# Designing a nanobody against cis-2,3-dihydrobiphenyl-2,3-diol dehydrogenase

The target is cis-2,3-dihydrobiphenyl-2,3-diol dehydrogenase from Gammaproteobacteria.

Target sequence: MSALESKVAFVSGGADGIGLAVVERFIQEGARVAVLDINQEKLAALQVQHPERVCTVCGDVTSYEDNQKVVELAVQRFGRLDTFVGNAAIFDYFAPLSRIQSEQLASSFDRLFRVNVLGYMNGVKASLDALKASQGNIVLTVSNSGFYPGGGGILYVTSKHAVVGLIKQLAYELAPDIRVNGVSPGATDTEMKSVEGVSRKSQPLNHIDGFHEKAAQAVPLKRIAAPADHTSLYVLLASNEQSPMTTGCVIHSDGGWIAR

Starting nanobody, numbered sequentially along the chain: QVQLVESGGGLVQAGGSLRLSCVVSGSDGVIIQSGWYRQAPGKQRELVAAILLFLPDEYVDSVKGRFTISKDNAKKTVYLQMNSLKPEDTADYFCNLKLWTPGGGNVWGQGTQVTVSS

A model of the two together, with the target as the first chain:
Amino acid sequence: MSALESKVAFVSGGADGIGLAVVERFIQEGARVAVLDINQEKLAALQVQHPERVCTVCGDVTSYEDNQKVVELAVQRFGRLDTFVGNAAIFDYFAPLSRIQSEQLASSFDRLFRVNVLGYMNGVKASLDALKASQGNIVLTVSNSGFYPGGGGILYVTSKHAVVGLIKQLAYELAPDIRVNGVSPGATDTEMKSVEGVSRKSQPLNHIDGFHEKAAQAVPLKRIAAPADHTSLYVLLASNEQSPMTTGCVIHSDGGWIAR
Amino acid sequence: QVQLVESGGGLVQAGGSLRLSCVVSGSDGVIIQSGWYRQAPGKQRELVAAILLFLPDEYVDSVKGRFTISKDNAKKTVYLQMNSLKPEDTADYFCNLKLWTPGGGNVWGQGTQVTVSS
């Protein structure tokens, strides 16, 4: 309950899903958190729930300026920045390459990669000076799709593989000042967002009959994760005291998905 | 183990109709695509029609307006209704499921022969 006492984190995509669970867990560990998310209503609810420990910016991770605003607010309100958590992502609903219309391929690629890859770069770049001043660290949400096919479509899978490359390169560049690691979740009980221009049926994934039971059977530990099931790994990686020799690493939290 | 058993193939005259059935047995997990493929002698296997979990149904251009893919979740069966059949539709027809599993699961049936005579 004190692994992050007096630490300050910036969490992108922190108003929902795994990001929200990370925000809540970091607060429980003694941190203060600045949150960037596109959903103004959920940010307002989060601010009311944590009036002294959270500050928020409604914005888009694809905007460098919005990332700058969050970092500036964190430093102005809380005096420092110790951790950047990149978490915002969108999903392509298993769209294979052959099903993406040729005239929409470039725009679908641009939208998804700007969120899933450029968004992380924006958050890191905006945070660099403050993180160096605090000898801080970076934790990026990956996915089992960053290592293997089958957890998404062509755009999602390739974007998550790119994030693995990003983690490795940033860890190399930012050593010894800043550690850079990732967490790779598997199937998690959250609502999914879509890529603009990818048409989908009206029913969300978690409303499909028997989805949770069927998804659990695909995972060796035989359960779908709740968002909170991943948060201890983010705490571990965000703590310089608990993970001082860990950089360039991705920890799998996928119930054994990739264990063959 | 997921197994697929196709039925409904046979000989039919041009302009006729057939309905192919694919019964899914075993633990299928989460199916992200259900499909029918076909392979004519000496040709590569090609997609005919697919039901995708989140995306609109797909059809190869040569069958649009003539073939309809559907499924019955209670019977765990995927159907291909083939109307206005042409000799060019002659092929082995295979049922396929793509599963949400590590490495991208693919399951195939053994096929059912469709012959369209002129």
């Amino acid at each position: 309950m004190s692994a992050l006492e007096s630490k300050v984190a910036f969490v992108s995509g922190g108003a929902d899903g795994i990001g929200l669970a990370v925000v809540e867990r970091f607060i429980q560990e003694g941190a203060r958190v600045a949150v960037l998310d596109i959903n103004q209503e959920k940010l307002a609810a989060l601010q009311v729930q944590h009036p002294e420990r959270v500050c928020t910016v409604c914005g888009d991770v694809t905007s460098y300026e919005d990332n700058q605003k969050v970092v500036e607010l964190a430093v102005q309100r809380f005096g420092r920045l110790d951790t950047f958590v990149g978490n915002a992502a969108i999903f392509d609903y298993f769209a294979p390459l052959s099903r993406i219309q040729s005239e929409q391929l470039a725009s679908s690629f641009d939208r998804l990669f700007r969120v899933n890859v450029l968004g992380y770069m924006n958050g890191v770049k905006a945070s660099l000076d403050a993180l160096k001043a605090s000898q801080g660290n970076i934790v990026l949400t990956v996915s089992n799709s960053g290592f293997y096919p089958g957890g998404g479509g062509i755009l999602y899978v390739t974007s998550k593989h790119a994030v693995v490359g990003l983690i490795k390169q940033l860890a190399y560049e930012l050593a010894p000042d800043i550690r850079v690691n990732g967490v790779s979740p598997g199937a998690t009980d959250t609502e999914m967002k879509s890529v603009e221009g990818v048409s989908r049926k009206s029913q969300p994934l978690n409303h499909i009959d028997g989805f949770h039971e069927k998804a659990a059977q695909a995972v060796p530990l035989k359960r779908i994760a709740a968002p909170a099931d991943h948060t201890s790994l983010y705490v571990l990686l965000a703590s310089n005291e608990q993970s001082p020799m860990t950089t360039g690493c991705v920890i799998h939290s996928d119930g054994g998905w990739i264990a063959r | 183990q997921v197994q697929l058993v196709e039925s409904g193939g046979g000989l039919v005259q041009a302009g006729g109709s057939l309905r192919l059935s694919c019964v899914v047995s075993g633990s299928d997990g989460v199916i992200i695509q259900s499909g029918w493929y076909r392979q004519a002698p000496g040709k590569q296997r090609e997609l005919v029609a697919a039901i995708l979990l989140f995306l609109p149904d797909e059809y190869v251009d040569s069958v649009k307006g003539r073939f309809t893919i559907s499924k019955d979740n209670a019977k765990k069966t995927v159907y291909l209704q083939m109307n206005s059949l042409k000799p060019e539709d002659t092929a082995d027809y295979f049922c396929n499921l793509k599963l949400w599993t590590p490495g991208g699961g693919n399951v195939w049936g053994q096929g059912t022969q469709v012959t369209v005579s002129s």

Every structure and outcome here is a computer prediction, with no laboratory measurement behind it.

## Step 1

Is Ile32Phe + Phe54Val + Leu55Tyr predicted to out-bind the starting nanobody, our first working design?

No, it falls short. Originally, binder Ile32 rests on target Phe94 and binder Leu55 on target Ala95. Binder Phe54 lies against target Tyr93, Phe94, Leu205 and Ile208, and makes a backbone hydrogen bond with Lys201. The variant has no reliable pose. Valine may underfill this hydrophobic patch, or the added rings may crowd it.

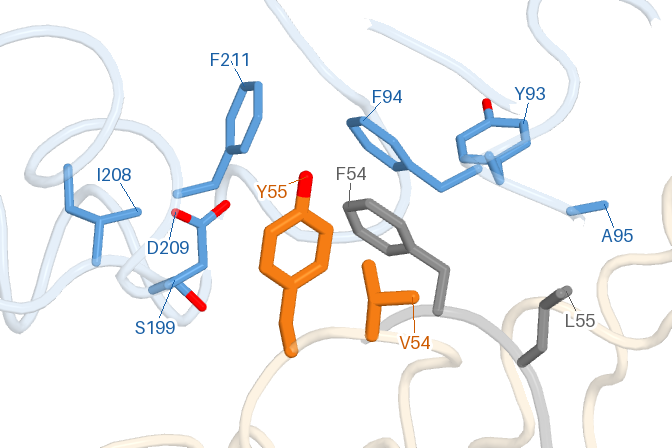
Phe54Val and Leu55Tyr near target Tyr93, Phe94, Ala95 and Ile208, with old side chains gray, new ones orange and target residues blue. These views use one predicted model apiece and draw its polar contacts as dashes; the discussion ignores those that don't recur across predictions.

## Step 2

Would dropping Pro102Val + Gly103Met mean missing a better predicted binder?

No, predicted binding declines. In CDR3, binder Pro102 sits against target Trp257, while binder Gly103 grazes target Pro149. The variant cannot be placed confidently. Proline and glycine both shape backbone turns, so replacing them may distort the loop.

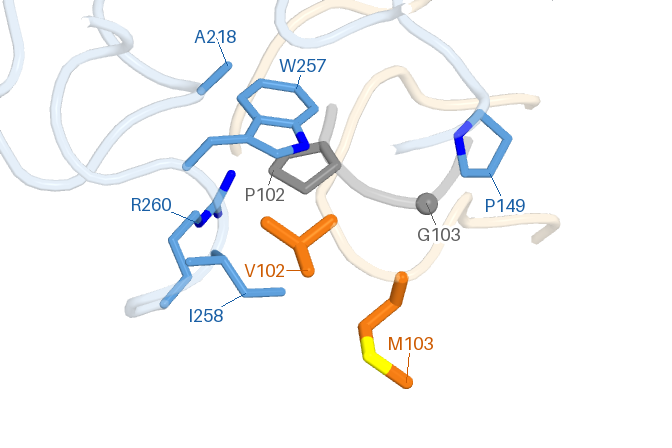
Pro102Val and Gly103Met near target Pro149, Trp257 and Arg260.

## Step 3

Following Gly29Glu + Glu58Thr, how does predicted binding compare with the working design?

It is weaker. Binder Gly29 only brushes target Lys214, and binder Glu58 lies against target Arg99. The variant's position is uncertain. Removing a negative charge beside that arginine could be costly, though either mutation may be responsible.

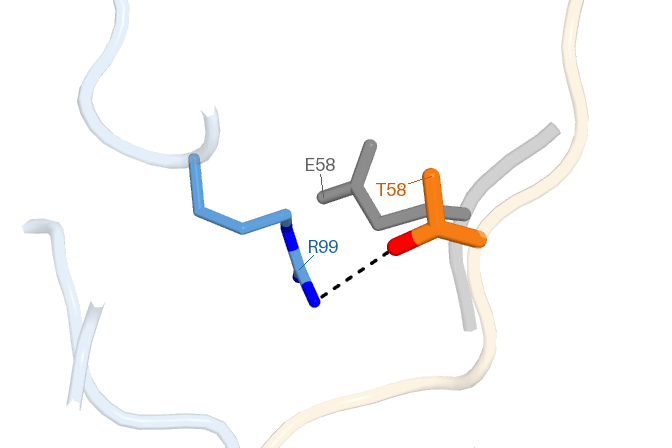
Glu58Thr beside target Arg99.

## Step 4

Can Gly29Arg + Phe54Tyr beat the working design in the predictions?

No, it does worse, and no dependable pose emerges. Arginine at binder position 29 would put a positive charge near target Lys214. Tyrosine at 54 would add a hydroxyl to a ring that lies among hydrophobic target residues such as Phe94 and Leu205. Either could be unfavorable.

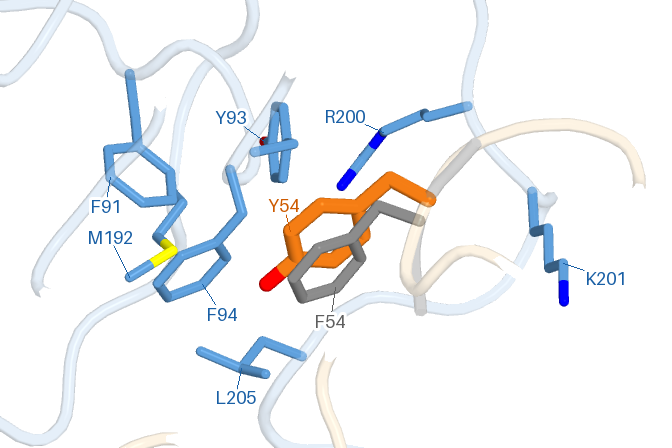
Phe54Tyr, with the variant laid onto the earlier pose, near target Tyr93, Phe94 and Leu205.

## Step 5

Suppose we discard Asp57Glu + Thr101Ile. Do the predictions say we lose a better binder?

No, they say it binds less well. Binder Asp57 forms a salt bridge with target Lys201, while binder Thr101 skims target Pro149 and Trp257. Glutamate keeps the charge, but its extra length may misplace it. Without a trustworthy model of the variant complex, that remains a guess.

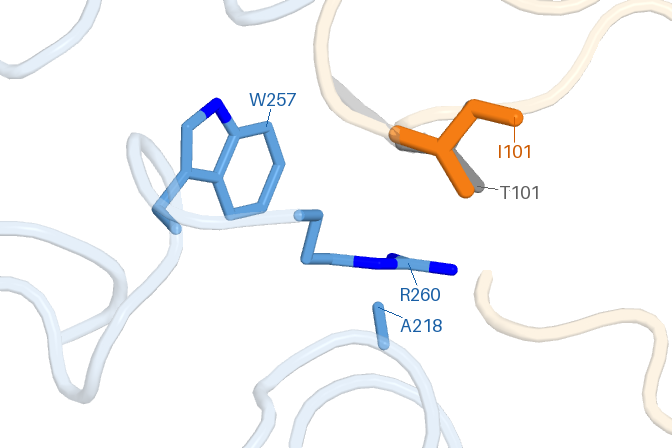
Thr101Ile near target Ala218, Trp257 and Arg260.

## Step 6

How does Val30Asp + Gly104Arg compare with the working design in predicted binding?

It binds worse. Binder Val30 nestles against target Phe211, Lys214 and Ala215 on a helix, and binder Gly104 lightly touches target Pro149 and Gly150. The variant finds no convincing placement. Aspartate may pay to shed water against a largely nonpolar surface, and arginine may be too bulky for the loop.

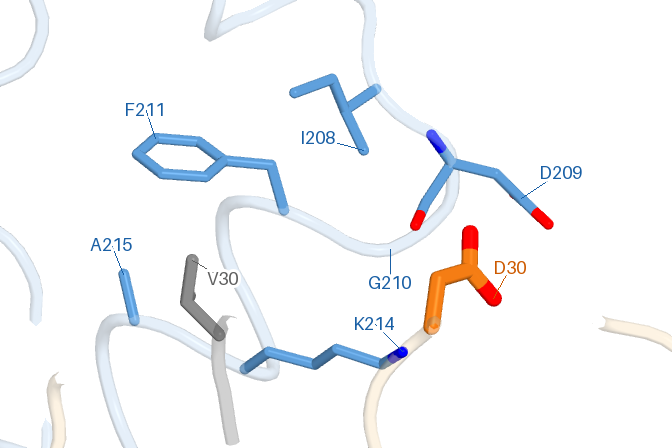
Val30Asp, with the variant laid onto the earlier pose, near target Phe211, Lys214 and Ala215.

## Step 7

Is Gln33Tyr + Phe54Leu expected to bind more tightly than the working design?

No, it falls behind, with an unresolved pose. Binder Gln33 has no consistent target contact, whereas binder Phe54 is closely engaged. Leucine remains hydrophobic but lacks a flat ring to set against target Tyr93 and Phe94. That may matter, although the new tyrosine could also be at fault.

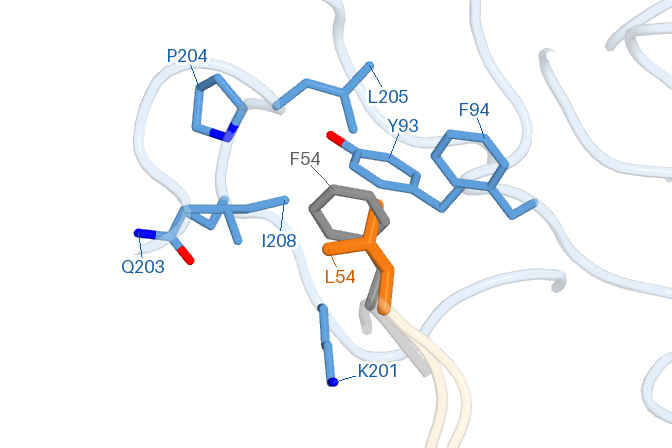
Phe54Leu near target Tyr93, Phe94, Leu205 and Ile208.

## Step 8

Would leaving out Pro56Val + Trp100Tyr + Gly103Lys cost us a stronger predicted binder?

No, modelled binding drops. Binder Trp100 fits among target Phe94, Gly151, Ala187, Ala215 and Trp257. Binder Pro56 and Gly103 only graze target Ser199 and Pro149, respectively, but may set the shapes of their loops. The variant has no reliable pose, and the loss cannot be assigned to one mutation.

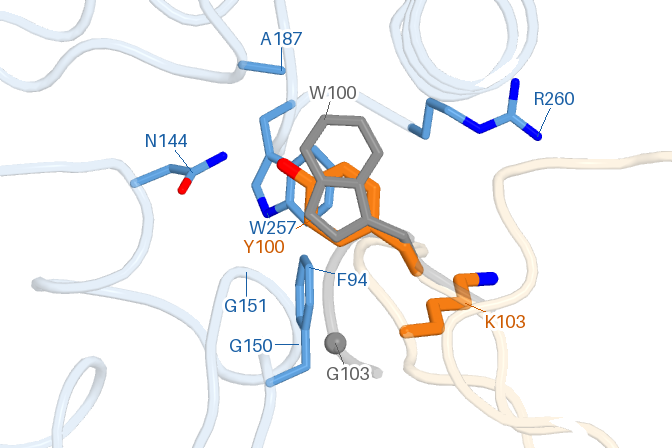
Trp100Tyr and Gly103Lys near target Phe94, Gly151, Ala187 and Trp257.

## Step 9

After Phe54Trp + Asp57Trp + Pro102Phe, where does predicted binding stand?

It is below that of the working design, and the placement is uncertain. Three large rings replace the binder's snug Phe54, its salt bridge to target Lys201 and its proline against target Trp257. Crowding and the missing charge are both plausible causes.

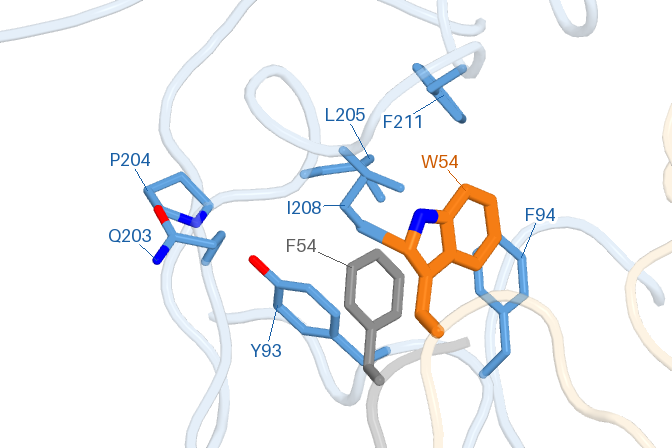
Phe54Trp near target Tyr93, Phe94, Leu205 and Ile208.

## Step 10

Can Leu52Asp out-bind the working design in the model?

Yes, it can, and it becomes the working design. Binder residue 52 makes a backbone hydrogen bond to target Lys201 both before and after, so its contacts do not explain the gain. One possibility is that a negative charge suits the neighborhood of target Arg99 and Lys201.

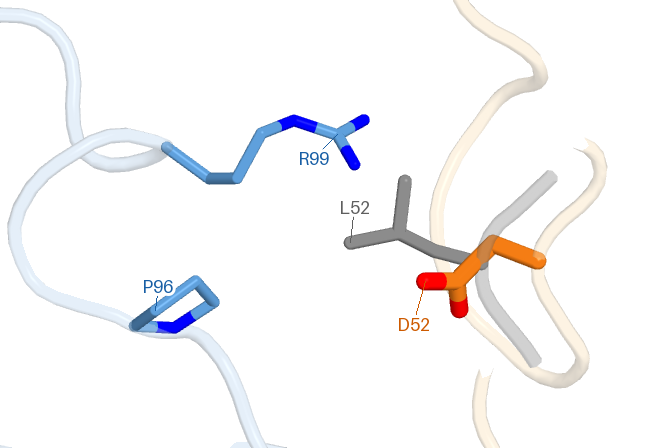
Leu52Asp near target Pro96 and Arg99.

## Step 11

If we skip Thr101Arg, do we miss a predicted improvement?

No, it is expected to bind about the same, so the working design keeps Thr101. That threonine skims target Trp257, and arginine adds just a glancing touch with target Gly150. Elsewhere, binder Pro56 comes to rest on target Arg200. Position 101 seems peripheral enough to accept a long, charged side chain.

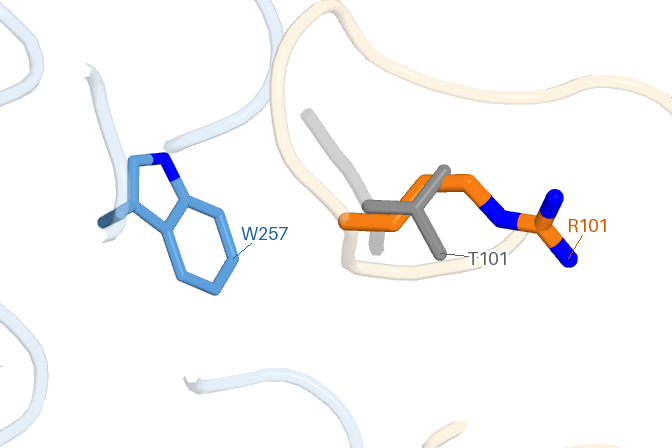
Thr101Arg beside target Trp257.

## Step 12

With Gly29Phe + Ile32Leu, how does modelled binding compare with the working design?

It improves, and both mutations carry forward. Where binder Gly29 merely brushed target Lys214, phenylalanine lies against Gln217 and Ala218. Binder Leu32 keeps isoleucine's contact with target Phe94. Binder Asp28 also gains contact with target Lys214, and binder Phe54 with target Met192. Covering more of the helix is a plausible benefit, though neither mutation is tested alone.

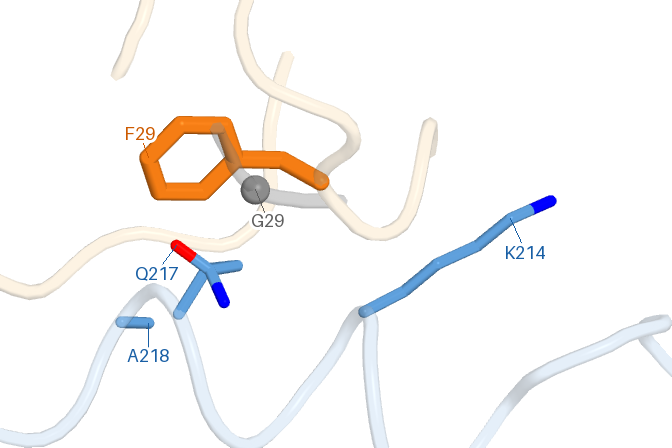
Gly29Phe near target Lys214, Gln217 and Ala218.

## Step 13

Is Phe54Asp + Pro102Asp predicted to outdo the working design?

No, it falls far short. Binder Phe54 now contacts target Tyr93, Phe94 and Met192. Binder Pro102 meets target Ala218, Trp257 and Arg260, with a backbone hydrogen bond to that arginine. The variant yields no credible pose, probably because small charged groups are poor substitutes for nonpolar rings on these surfaces.

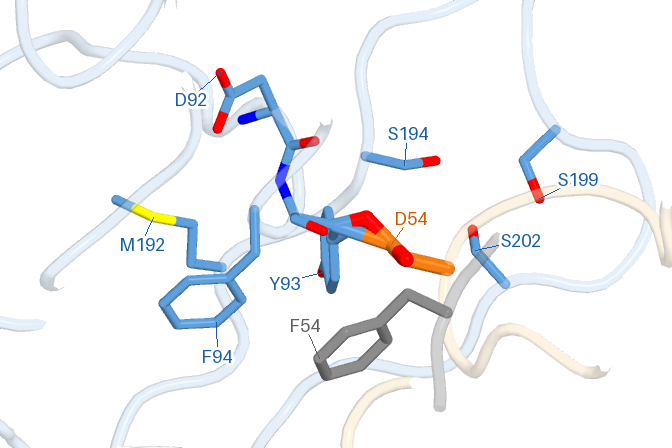
Phe54Asp near target Tyr93, Phe94 and Met192.

## Step 14

Would setting aside Leu32Met + Asp52Ser mean overlooking a better predicted binder?

No, predicted binding falls sharply, and the pose becomes unreliable. Flexible methionine may fit target Phe94 less well than binder Leu32 does. Serine could in principle keep the backbone hydrogen bond from binder Asp52 to target Lys201, but it removes the charge that arrived with the gain in step 10.

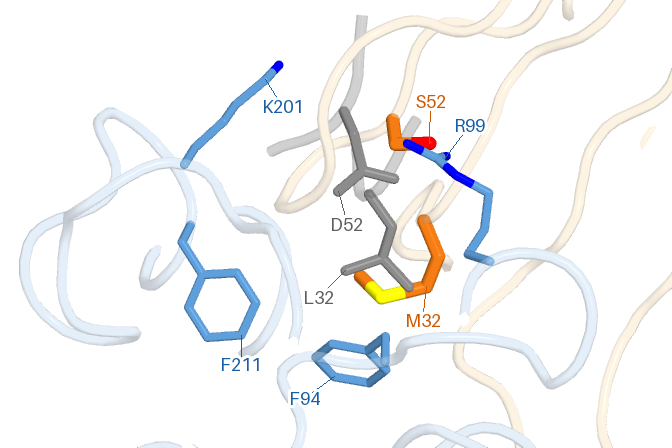
Asp52Ser and Leu32Met near target Phe94, Arg99 and Lys201.

## Step 15

Following Ala50Ile + Trp100Tyr, how does the binder's predicted affinity compare?

It exceeds that of the working design, and both mutations are kept. Binder Ala50 has no steady target contact, while isoleucine just reaches target Arg99. Binder Tyr100 retains tryptophan's contacts with target Phe94, Ala187, Ala215 and Trp257 but loses Phe211. These small shifts do not explain the gain. Tyrosine is evidently acceptable here, so the loss in step 8 may reflect its companion mutations or the earlier background.

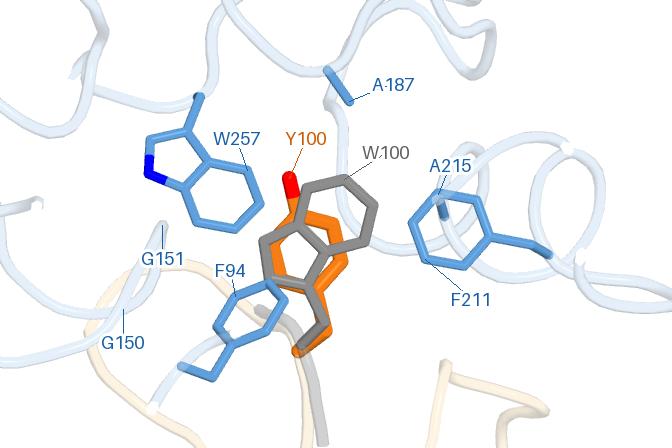
Trp100Tyr near target Phe94, Ala187, Ala215 and Trp257.

## Step 16

Can Ile31Val + Lys98Arg + Thr101Arg surpass the working design in predicted binding?

Yes, it can, and all three join the working design. Binder Lys98 has no steady target contact, but arginine hydrogen-bonds to the backbone of target Phe94 and lies against Pro96. Binder residue 31 stays out of steady contact, and Arg101 only grazes the target.

Elsewhere, binder Gln33 gains a hydrogen bond to target Arg99, binder Pro102 reaches target Tyr148, and binder Tyr100 trades target Ala187 for Ala218. Since Thr101Arg alone was neutral, Arg98 is the likeliest contributor, though it is not isolated.

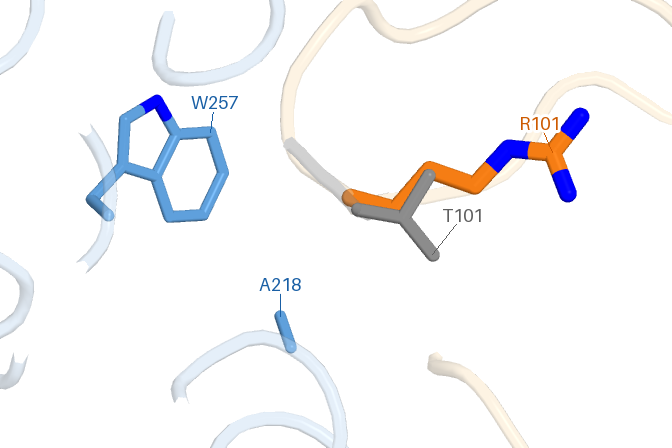
Thr101Arg near target Ala218 and Trp257.

## Step 17

Would abandoning Leu32Met + Tyr100Arg forfeit a predicted gain?

No, it is predicted to bind far worse, with no dependable pose. Binder Leu32 and Tyr100 both contact target Phe94, and the tyrosine also meets Ala215, Ala218 and Trp257. Arginine would bring a charge into this nonpolar site. However, Leu32Met also appears in the large loss of step 14, so it may share or even carry the blame.

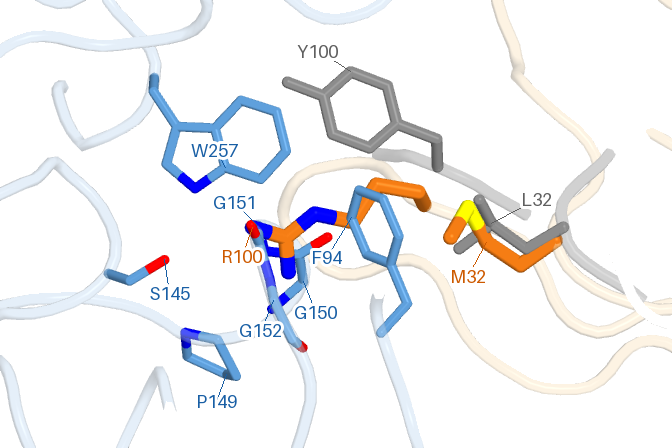
Tyr100Arg and Leu32Met, with the variant laid onto the earlier pose, near target Phe94, Gly151 and Trp257.

## What the predictions favor

The best design is the one from step 16. It has a confidently modelled interface and is predicted to bind far better than the start. It carries Gly29Phe + Ile31Val + Ile32Leu + Ala50Ile + Leu52Asp + Lys98Arg + Trp100Tyr + Thr101Arg.

Final sequence: QVQLVESGGGLVQAGGSLRLSCVVSGSDFVVLQSGWYRQAPGKQRELVAIIDLFLPDEYVDSVKGRFTISKDNAKKTVYLQMNSLKPEDTADYFCNLRLYRPGGGNVWGQGTQVTVSS

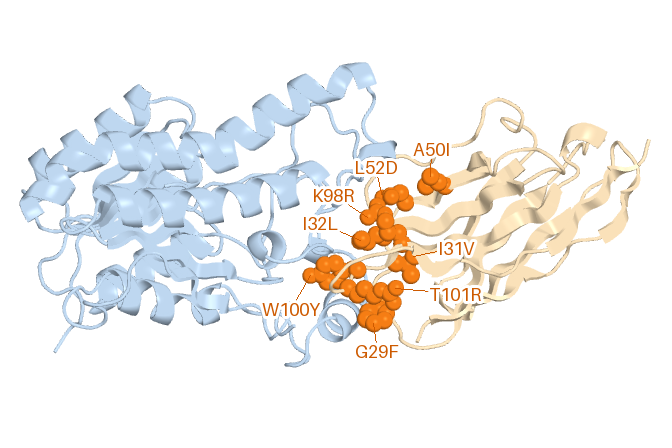
The whole final complex, with the target pale blue, the binder pale orange and side chains that differ from the start as orange spheres.

The predictions favor hydrophobic cover around target Phe94, supplied by leucine at binder position 32, phenylalanine at 54 and an aromatic ring at 100, with Arg98 bonding to the target backbone. Along the target helix from Phe211 to Ala218, they favor binder Phe29 and Val30. Near target Trp257 and Pro149, they favor keeping binder Pro102 and Gly103, while position 101 accepts threonine or arginine.

The target's positive charges call for acidic partners. In the final model, binder Asp52 and Glu58 form salt bridges with target Arg99, and binder Asp57 forms one with target Lys201.

The predictions argue against replacing binder Phe54 or Pro102, enlarging Gly103, removing those acids, using methionine at 32, or placing charges at 29, 30 or 100. Each warning comes from mutations tried in combination, so it is less certain for any single position.